# Point mutations in a nanobody against 8-oxo-dGTP diphosphatase

The target, 8-oxo-dGTP diphosphatase from Myxococcota: MSEQTRKRTLVVAGLMAQDGRVLITQRRADQALPLQWEFPGGKVESGEAPTAALARELTEEIGVTVEVGRIWEVLFHAYPAFDLVMLVYACRIVSGEPRAVEVADVQWVETTRLHEWDILPADRPLVERLVAEGVP

The starting nanobody: EVQLVESGGGVVQPGRSLRLSCAASGFTISDYYMHWVRQAPGKGLEWIGWIDHEGDTRYNPSLKSLVTISRDDSTNTLYLQMNSLRAEDTAIYYCARLDNPYDEEPYSYWGKGTLVTVSS

Predicted structure:
Amino acid sequence: MSEQTRKRTLVVAGLMAQDGRVLITQRRADQALPLQWEFPGGKVESGEAPTAALARELTEEIGVTVEVGRIWEVLFHAYPAFDLVMLVYACRIVSGEPRAVEVADVQWVETTRLHEWDILPADRPLVERLVAEGVP
Amino acid sequence: EVQLVESGGGVVQPGRSLRLSCAASGFTISDYYMHWVRQAPGKGLEWIGWIDHEGDTRYNPSLKSLVTISRDDSTNTLYLQMNSLRAEDTAIYYCARLDNPYDEEPYSYWGKGTLVTVSS
């Protein structure tokens, strides 16, 4: 019996909250899992600190500079081919206005309405917590 | 060895329907997100839709009313039903297995494609 070690992918996500709303982004139509919504962030690259990865991804995707705060949640999601570990950081936008740079769309959404959005499965536990507890 | 083999393409008249098959071997298709993608002559790849491990589907909004993705787990086969075909649906149709949506190349395995030509 052949056993393959499952790959583990480390991603970071930013939780940005203003006035009872959180920021979500839509994947582009030309990406895998197209047009679904997620909390912005991405893969931590080799040699890169998680907080640096998050700052980089937010600049690339939505054109903002953030102060990366405390880790708020650690999520696990088993995709068929790999395991995902997601580090969710509370973030504060310190400059720039969120805009769709490397994403299809950017929206501020009230936490009580997050269930109305087509959120990626990996992010759904965060949505459940936000709906139940509100913004941090 | 992982393999994906598409079939069912050919010449079809406008307005007709066609069902494509993607026979998978070397893995269980119900364990993965499986995609249909097409490439018209001289164009880039266009996503058609996917079916996840639970059987839920998602479609490109421009094609949503025209296509249905399904699978038969007993034969390890993915299907694409296309209705009301038009000349612009002429393309090579591929199935693909999603491995990691966070990777630069998220699909590790593709079929060789099946050509659909919509012509009167």

The site ran from a target segment bearing A32, L33, P34 and L35 to a largely nonpolar patch around V11, Y79, F82 and L84. The nanobody's CDR3 reached across both, flanked by CDR1, CDR2 and part of the framework. Salt bridges joined binder R58 to target D118 and binder D103 to target K43. Residues are numbered sequentially along each chain, not by an antibody scheme.

All structures and binding outcomes described here were computed, and none was measured in an experiment. Each mutant was made from and compared with the parent, meaning the best design at that point.

## Y102P

Binder Y102, in CDR3, lay against target V11, F82 and L84. Its replacement with proline was predicted to be severely damaging. The mutant could not be placed on the target with confidence. Proline removes the aromatic ring and constrains the backbone, and either change may have mattered.

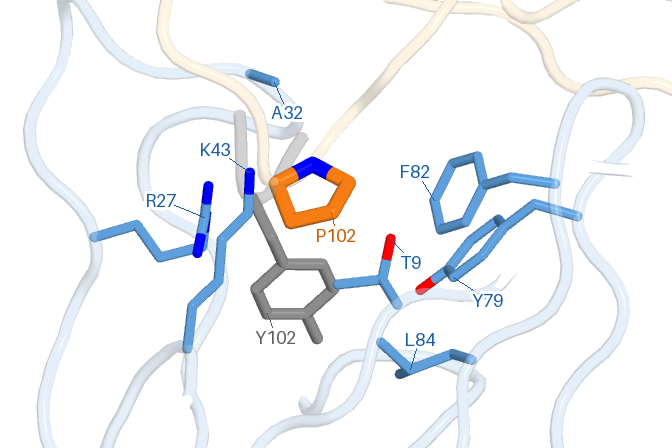
Y102P beside target residues including K43, F82 and L84, with the old side chain gray, the new one orange and target residues blue. Only one of the repeated predictions is pictured each time, with dashes for its possible hydrogen bonds; some don't hold up in repeat predictions, and the text doesn't count them.

## Y102S

Serine replaced the same tyrosine beside target V11, F82 and L84. This mutant was a far poorer predicted binder, again without a reliable placement. Since serine lacks proline's backbone constraint, loss of the large side chain was the likelier shared cause.

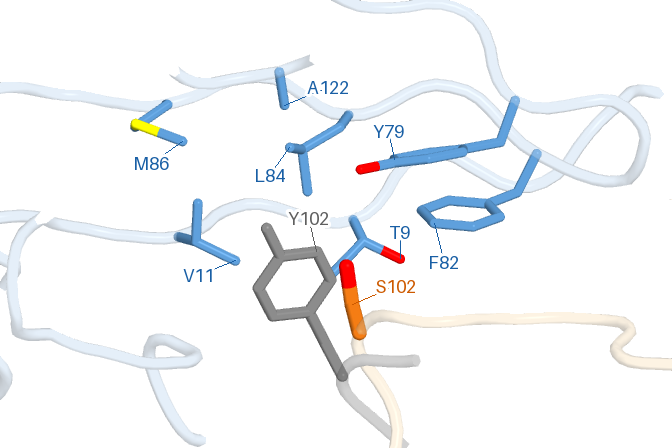
Y102S with target residues including V11, F82 and L84.

## Y33F

In CDR1, binder Y33 rested on target L33. Removing its hydroxyl by mutation to phenylalanine was predicted to be harmless but no improvement, and the parent was retained. F33 touched target L33 and Y79. Elsewhere, binder W47 gained target L35, while binder P101 lost target Y79. The hydroxyl appeared dispensable.

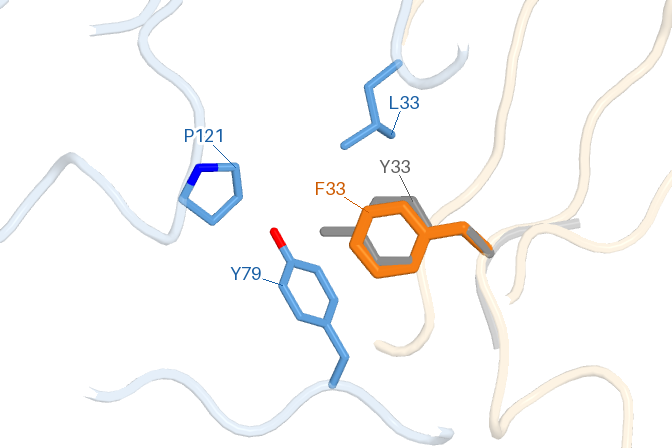
Y33F with target L33, Y79 and P121.

## Y32W

Binder Y32, which lay against target P80 and A81, was enlarged to tryptophan. The mutation was predicted to be tolerated, without benefit, and was not kept. W32 met the same residues, and binder W47 reached target L35. The bigger ring apparently found little more to cover on this target loop.

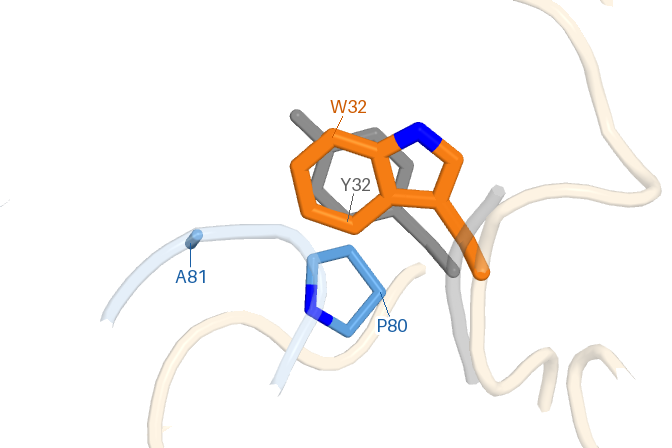
Y32W with target P80 and A81.

## L98N

Binder L98, in CDR3, made a nonpolar contact with target L33. Asparagine here was predicted to be advantageous, and the mutant became the parent.

N98 only grazed target A32. Around it, binder W47 gained contact with target L35, binder Y102 with target K43, and binder P106 with target Q31, while binder Y107 left target A32. The benefit was probably indirect, with the polar residue letting CDR3 settle differently.

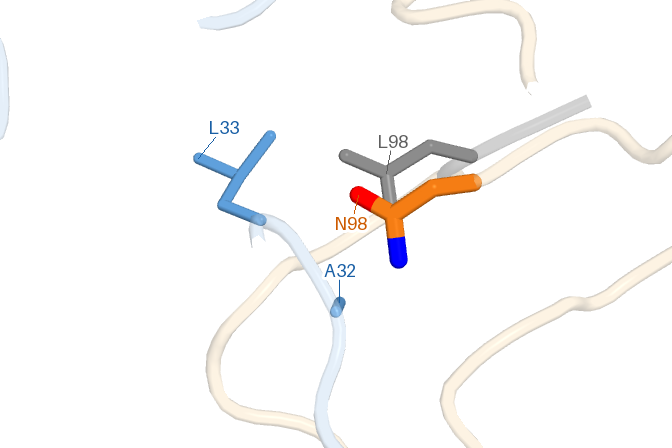
L98N with target A32 and L33.

## R58L

Leucine replaced binder R58, the CDR2 residue paired with target D118. The change was predicted to be harmful. L58 leaned on target Q36, but its hydrocarbon side chain offered the aspartate no polar partner, and the new contact presumably did not repay the lost salt bridge.

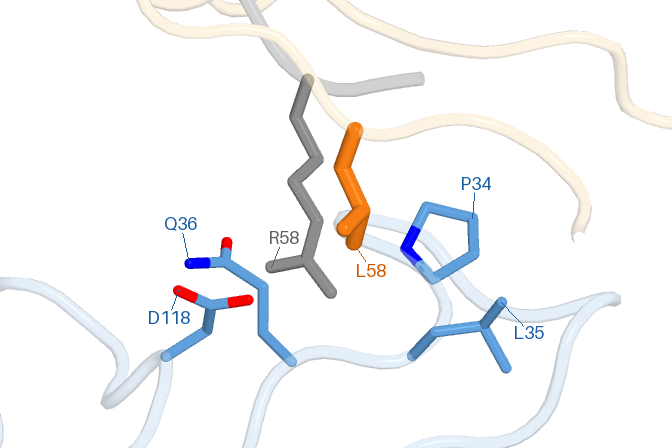
R58L with target P34, L35, Q36 and D118.

## Y33Q

In the L98N parent, binder Y33 touched target L33 and Y79. Glutamine in its place gave a poorer predicted binder. Q33 kept target L33 but lost Y79, suggesting that an aromatic ring spanned these side chains better than a flexible amide.

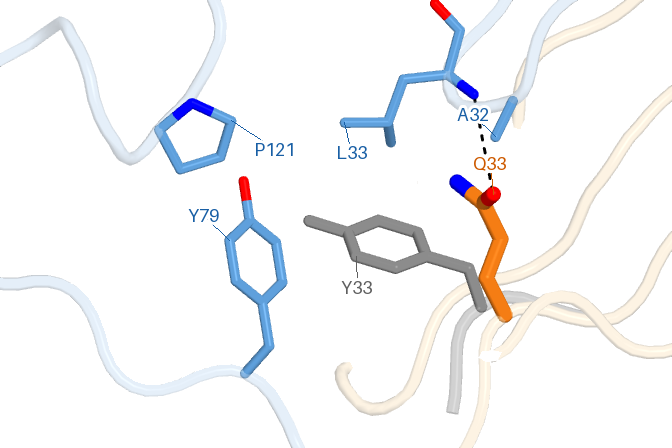
Y33Q with target A32, L33, Y79 and P121.

## W50T

Binder W50, in CDR2, covered target L33 and Q36. Reducing it to threonine was predicted to be tolerated, with no gain, so tryptophan stayed. T50 merely brushed target P34. Binder R58 picked up target Q36, and binder P106 lost target A32. The arginine's added contact may have partly compensated for the missing ring.

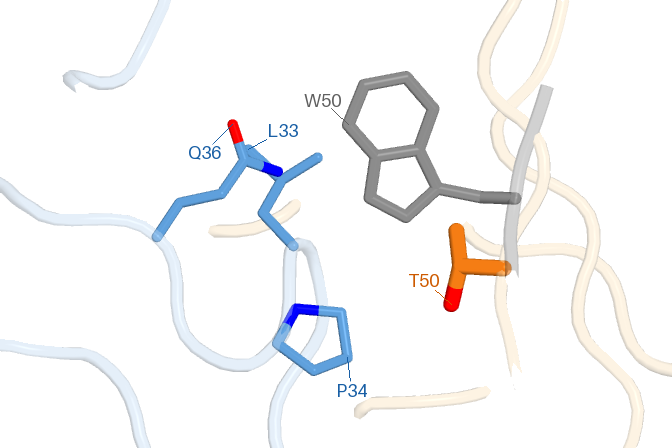
W50T with target L33, P34 and Q36.

## R58W

Binder R58, still bridged to target D118, was exchanged for tryptophan. The result was a poorer predicted binder. W58 lay against target Q36 and D118, but covering a carboxylate was probably no substitute for pairing with its charge.

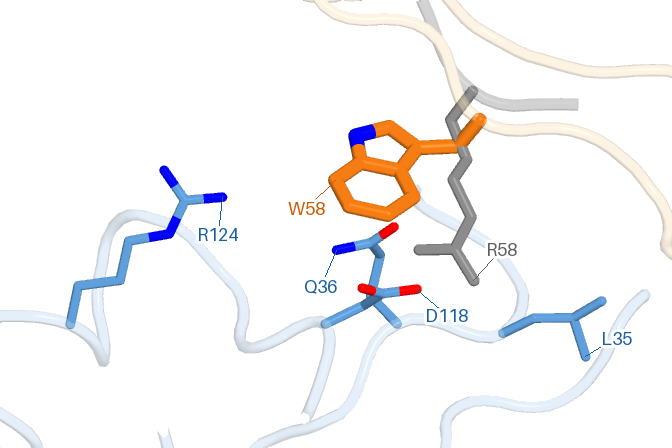
R58W with target L35, Q36, D118 and R124.

## Y102N

Binder Y102 now contacted target V11, K43, Y79 and L84. Mutation to asparagine was predicted to be damaging. N102 held on to target V11 and K43 but no longer reached Y79 or L84, consistent with this patch needing a broad ring to fill it.

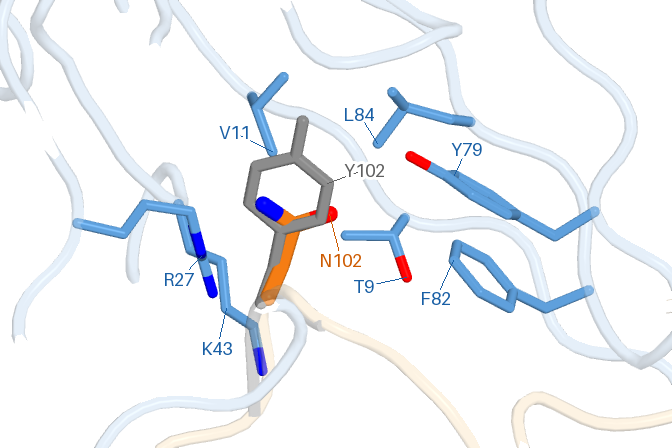
Y102N with target residues including V11, K43, Y79 and L84.

## R58T

Threonine took the place of binder R58 opposite target D118. The mutation was predicted to be harmful. T58 made only glancing contact with target Q36, so the salt bridge seemed to have been lost with no polar bond in return.

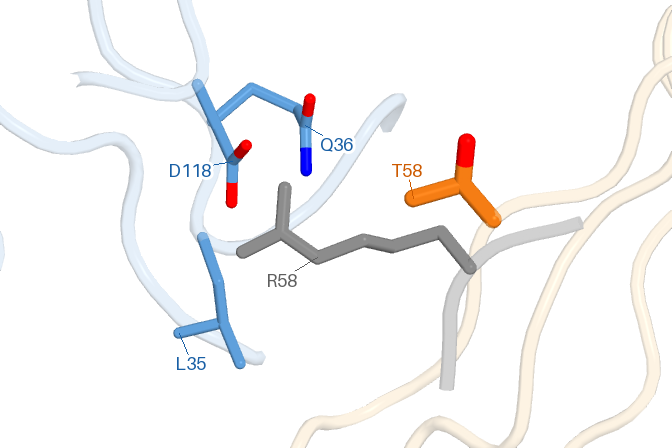
R58T with target L35, Q36 and D118.

## P106F

Binder P106, in CDR3, sat against target Q31 and A32. With phenylalanine there, the nanobody was a poorer predicted binder. F106 kept those neighbors and added target D30, so the contacts did not explain the result. Proline's rigidity may have helped to shape the loop.

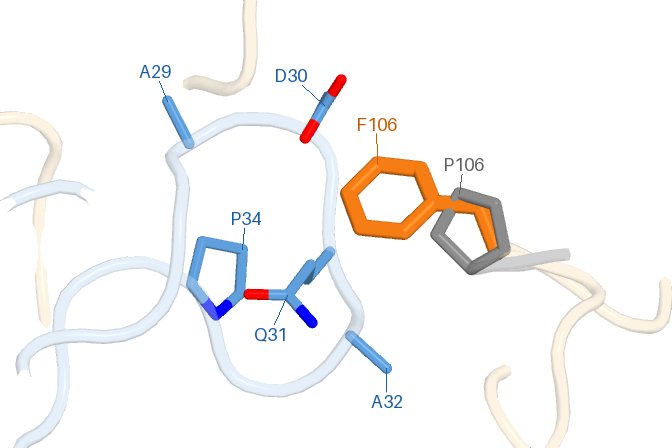
P106F with target residues including D30, Q31 and A32.

## R58S

Binder R58, the salt-bridge partner of target D118, was shortened to serine. This was predicted to be highly advantageous, and R58S/L98N became the parent.

S58 formed hydrogen bonds with target Q36 and D118. Binder W50 gained its own hydrogen bond to target Q36 and a contact with target P121, although binder D103 lost its salt bridge to target K43. A compact hydroxyl side chain may have let CDR2 fit more closely while still satisfying the aspartate. Threonine also carries a hydroxyl but had made neither of serine's bonds, perhaps because its methyl group hindered the required orientation.

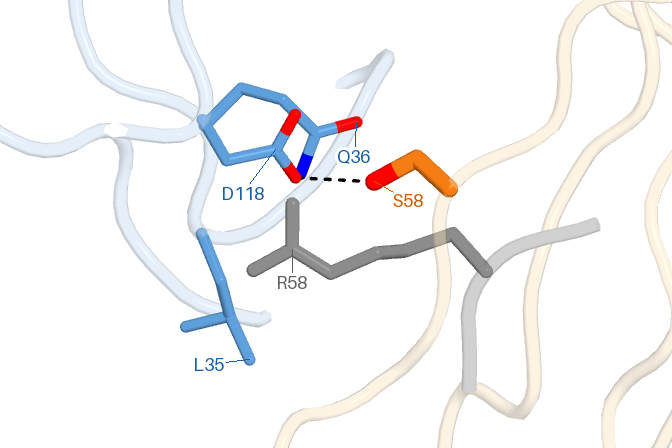
R58S with target L35, Q36 and D118.

## Y102D

In the new parent, binder Y102 touched target T9, V11, K43 and L84. Aspartate at this position was predicted to be very harmful. No trustworthy arrangement of the complex emerged. Any attraction to target K43 was presumably outweighed by losing the ring and placing a charge beside nonpolar residues.

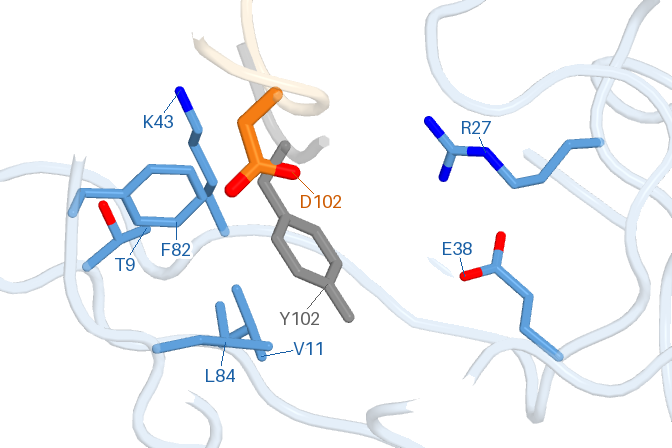
Y102D with target residues including T9, V11, K43 and L84.

## Y33F on R58S/L98N

Binder Y33, lying against target L33 and Y79, was again changed to phenylalanine. In this parent the mutation was predicted to be helpful, and it was kept.

F33 had the same partners as the tyrosine, while neighboring binder Y32 gained contact with target A81. Shedding the hydroxyl may have eased the fit of CDR1 in the altered interface. The contacts did not show why the outcome differed from before, or which intervening mutation was responsible.

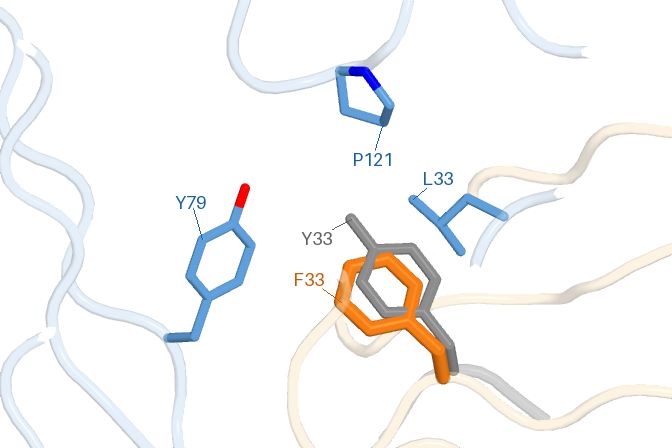
Y33F with target L33, Y79 and P121.

## Y33F/R58S/L98N

The best design overall carried Y33F/R58S/L98N. It was a far better predicted binder than the starting nanobody, and its interface was modelled with confidence.

Its sequence: EVQLVESGGGVVQPGRSLRLSCAASGFTISDYFMHWVRQAPGKGLEWIGWIDHEGDTSYNPSLKSLVTISRDDSTNTLYLQMNSLRAEDTAIYYCARNDNPYDEEPYSYWGKGTLVTVSS

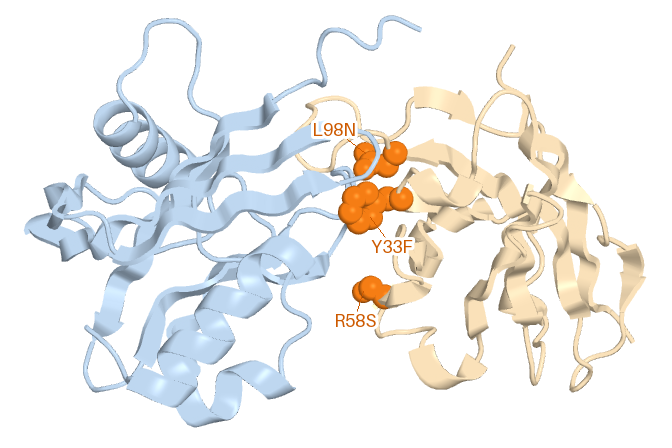
The whole final complex, with the target pale blue, the binder pale orange and the side chains that differ from the start as orange spheres.

## What the target wants from a binder

The predictions favored aromatic rings on the nonpolar parts of the site. Binder position 102 preferred tyrosine against target V11 and L84 to every replacement tried. Binder position 33 favored a ring spanning target L33 and Y79, with phenylalanine ahead of tyrosine only in the later parent. Beside target Q36 and D118, binder position 58 did best with a small, hydrogen-bonding serine, followed by salt-bridging arginine. Within CDR3, asparagine was favored at 98 and proline at 106, possibly for their effects on loop shape.

The final model also held hydrogen bonds from binder N100 to target T9 and from the backbone of binder P101 to target R27. Salt bridges linked binder D56 to target R124 and binder D103 to target K7. No mutant tested their importance. Binder positions 32 and 50 each tolerated a substitution, although W50 was tested before it acquired its hydrogen bond.

The predictions argued against proline, serine, aspartate and, less strongly, asparagine at binder position 102. They also disfavored glutamine at 33, phenylalanine at 106, and leucine, tryptophan or even threonine at 58.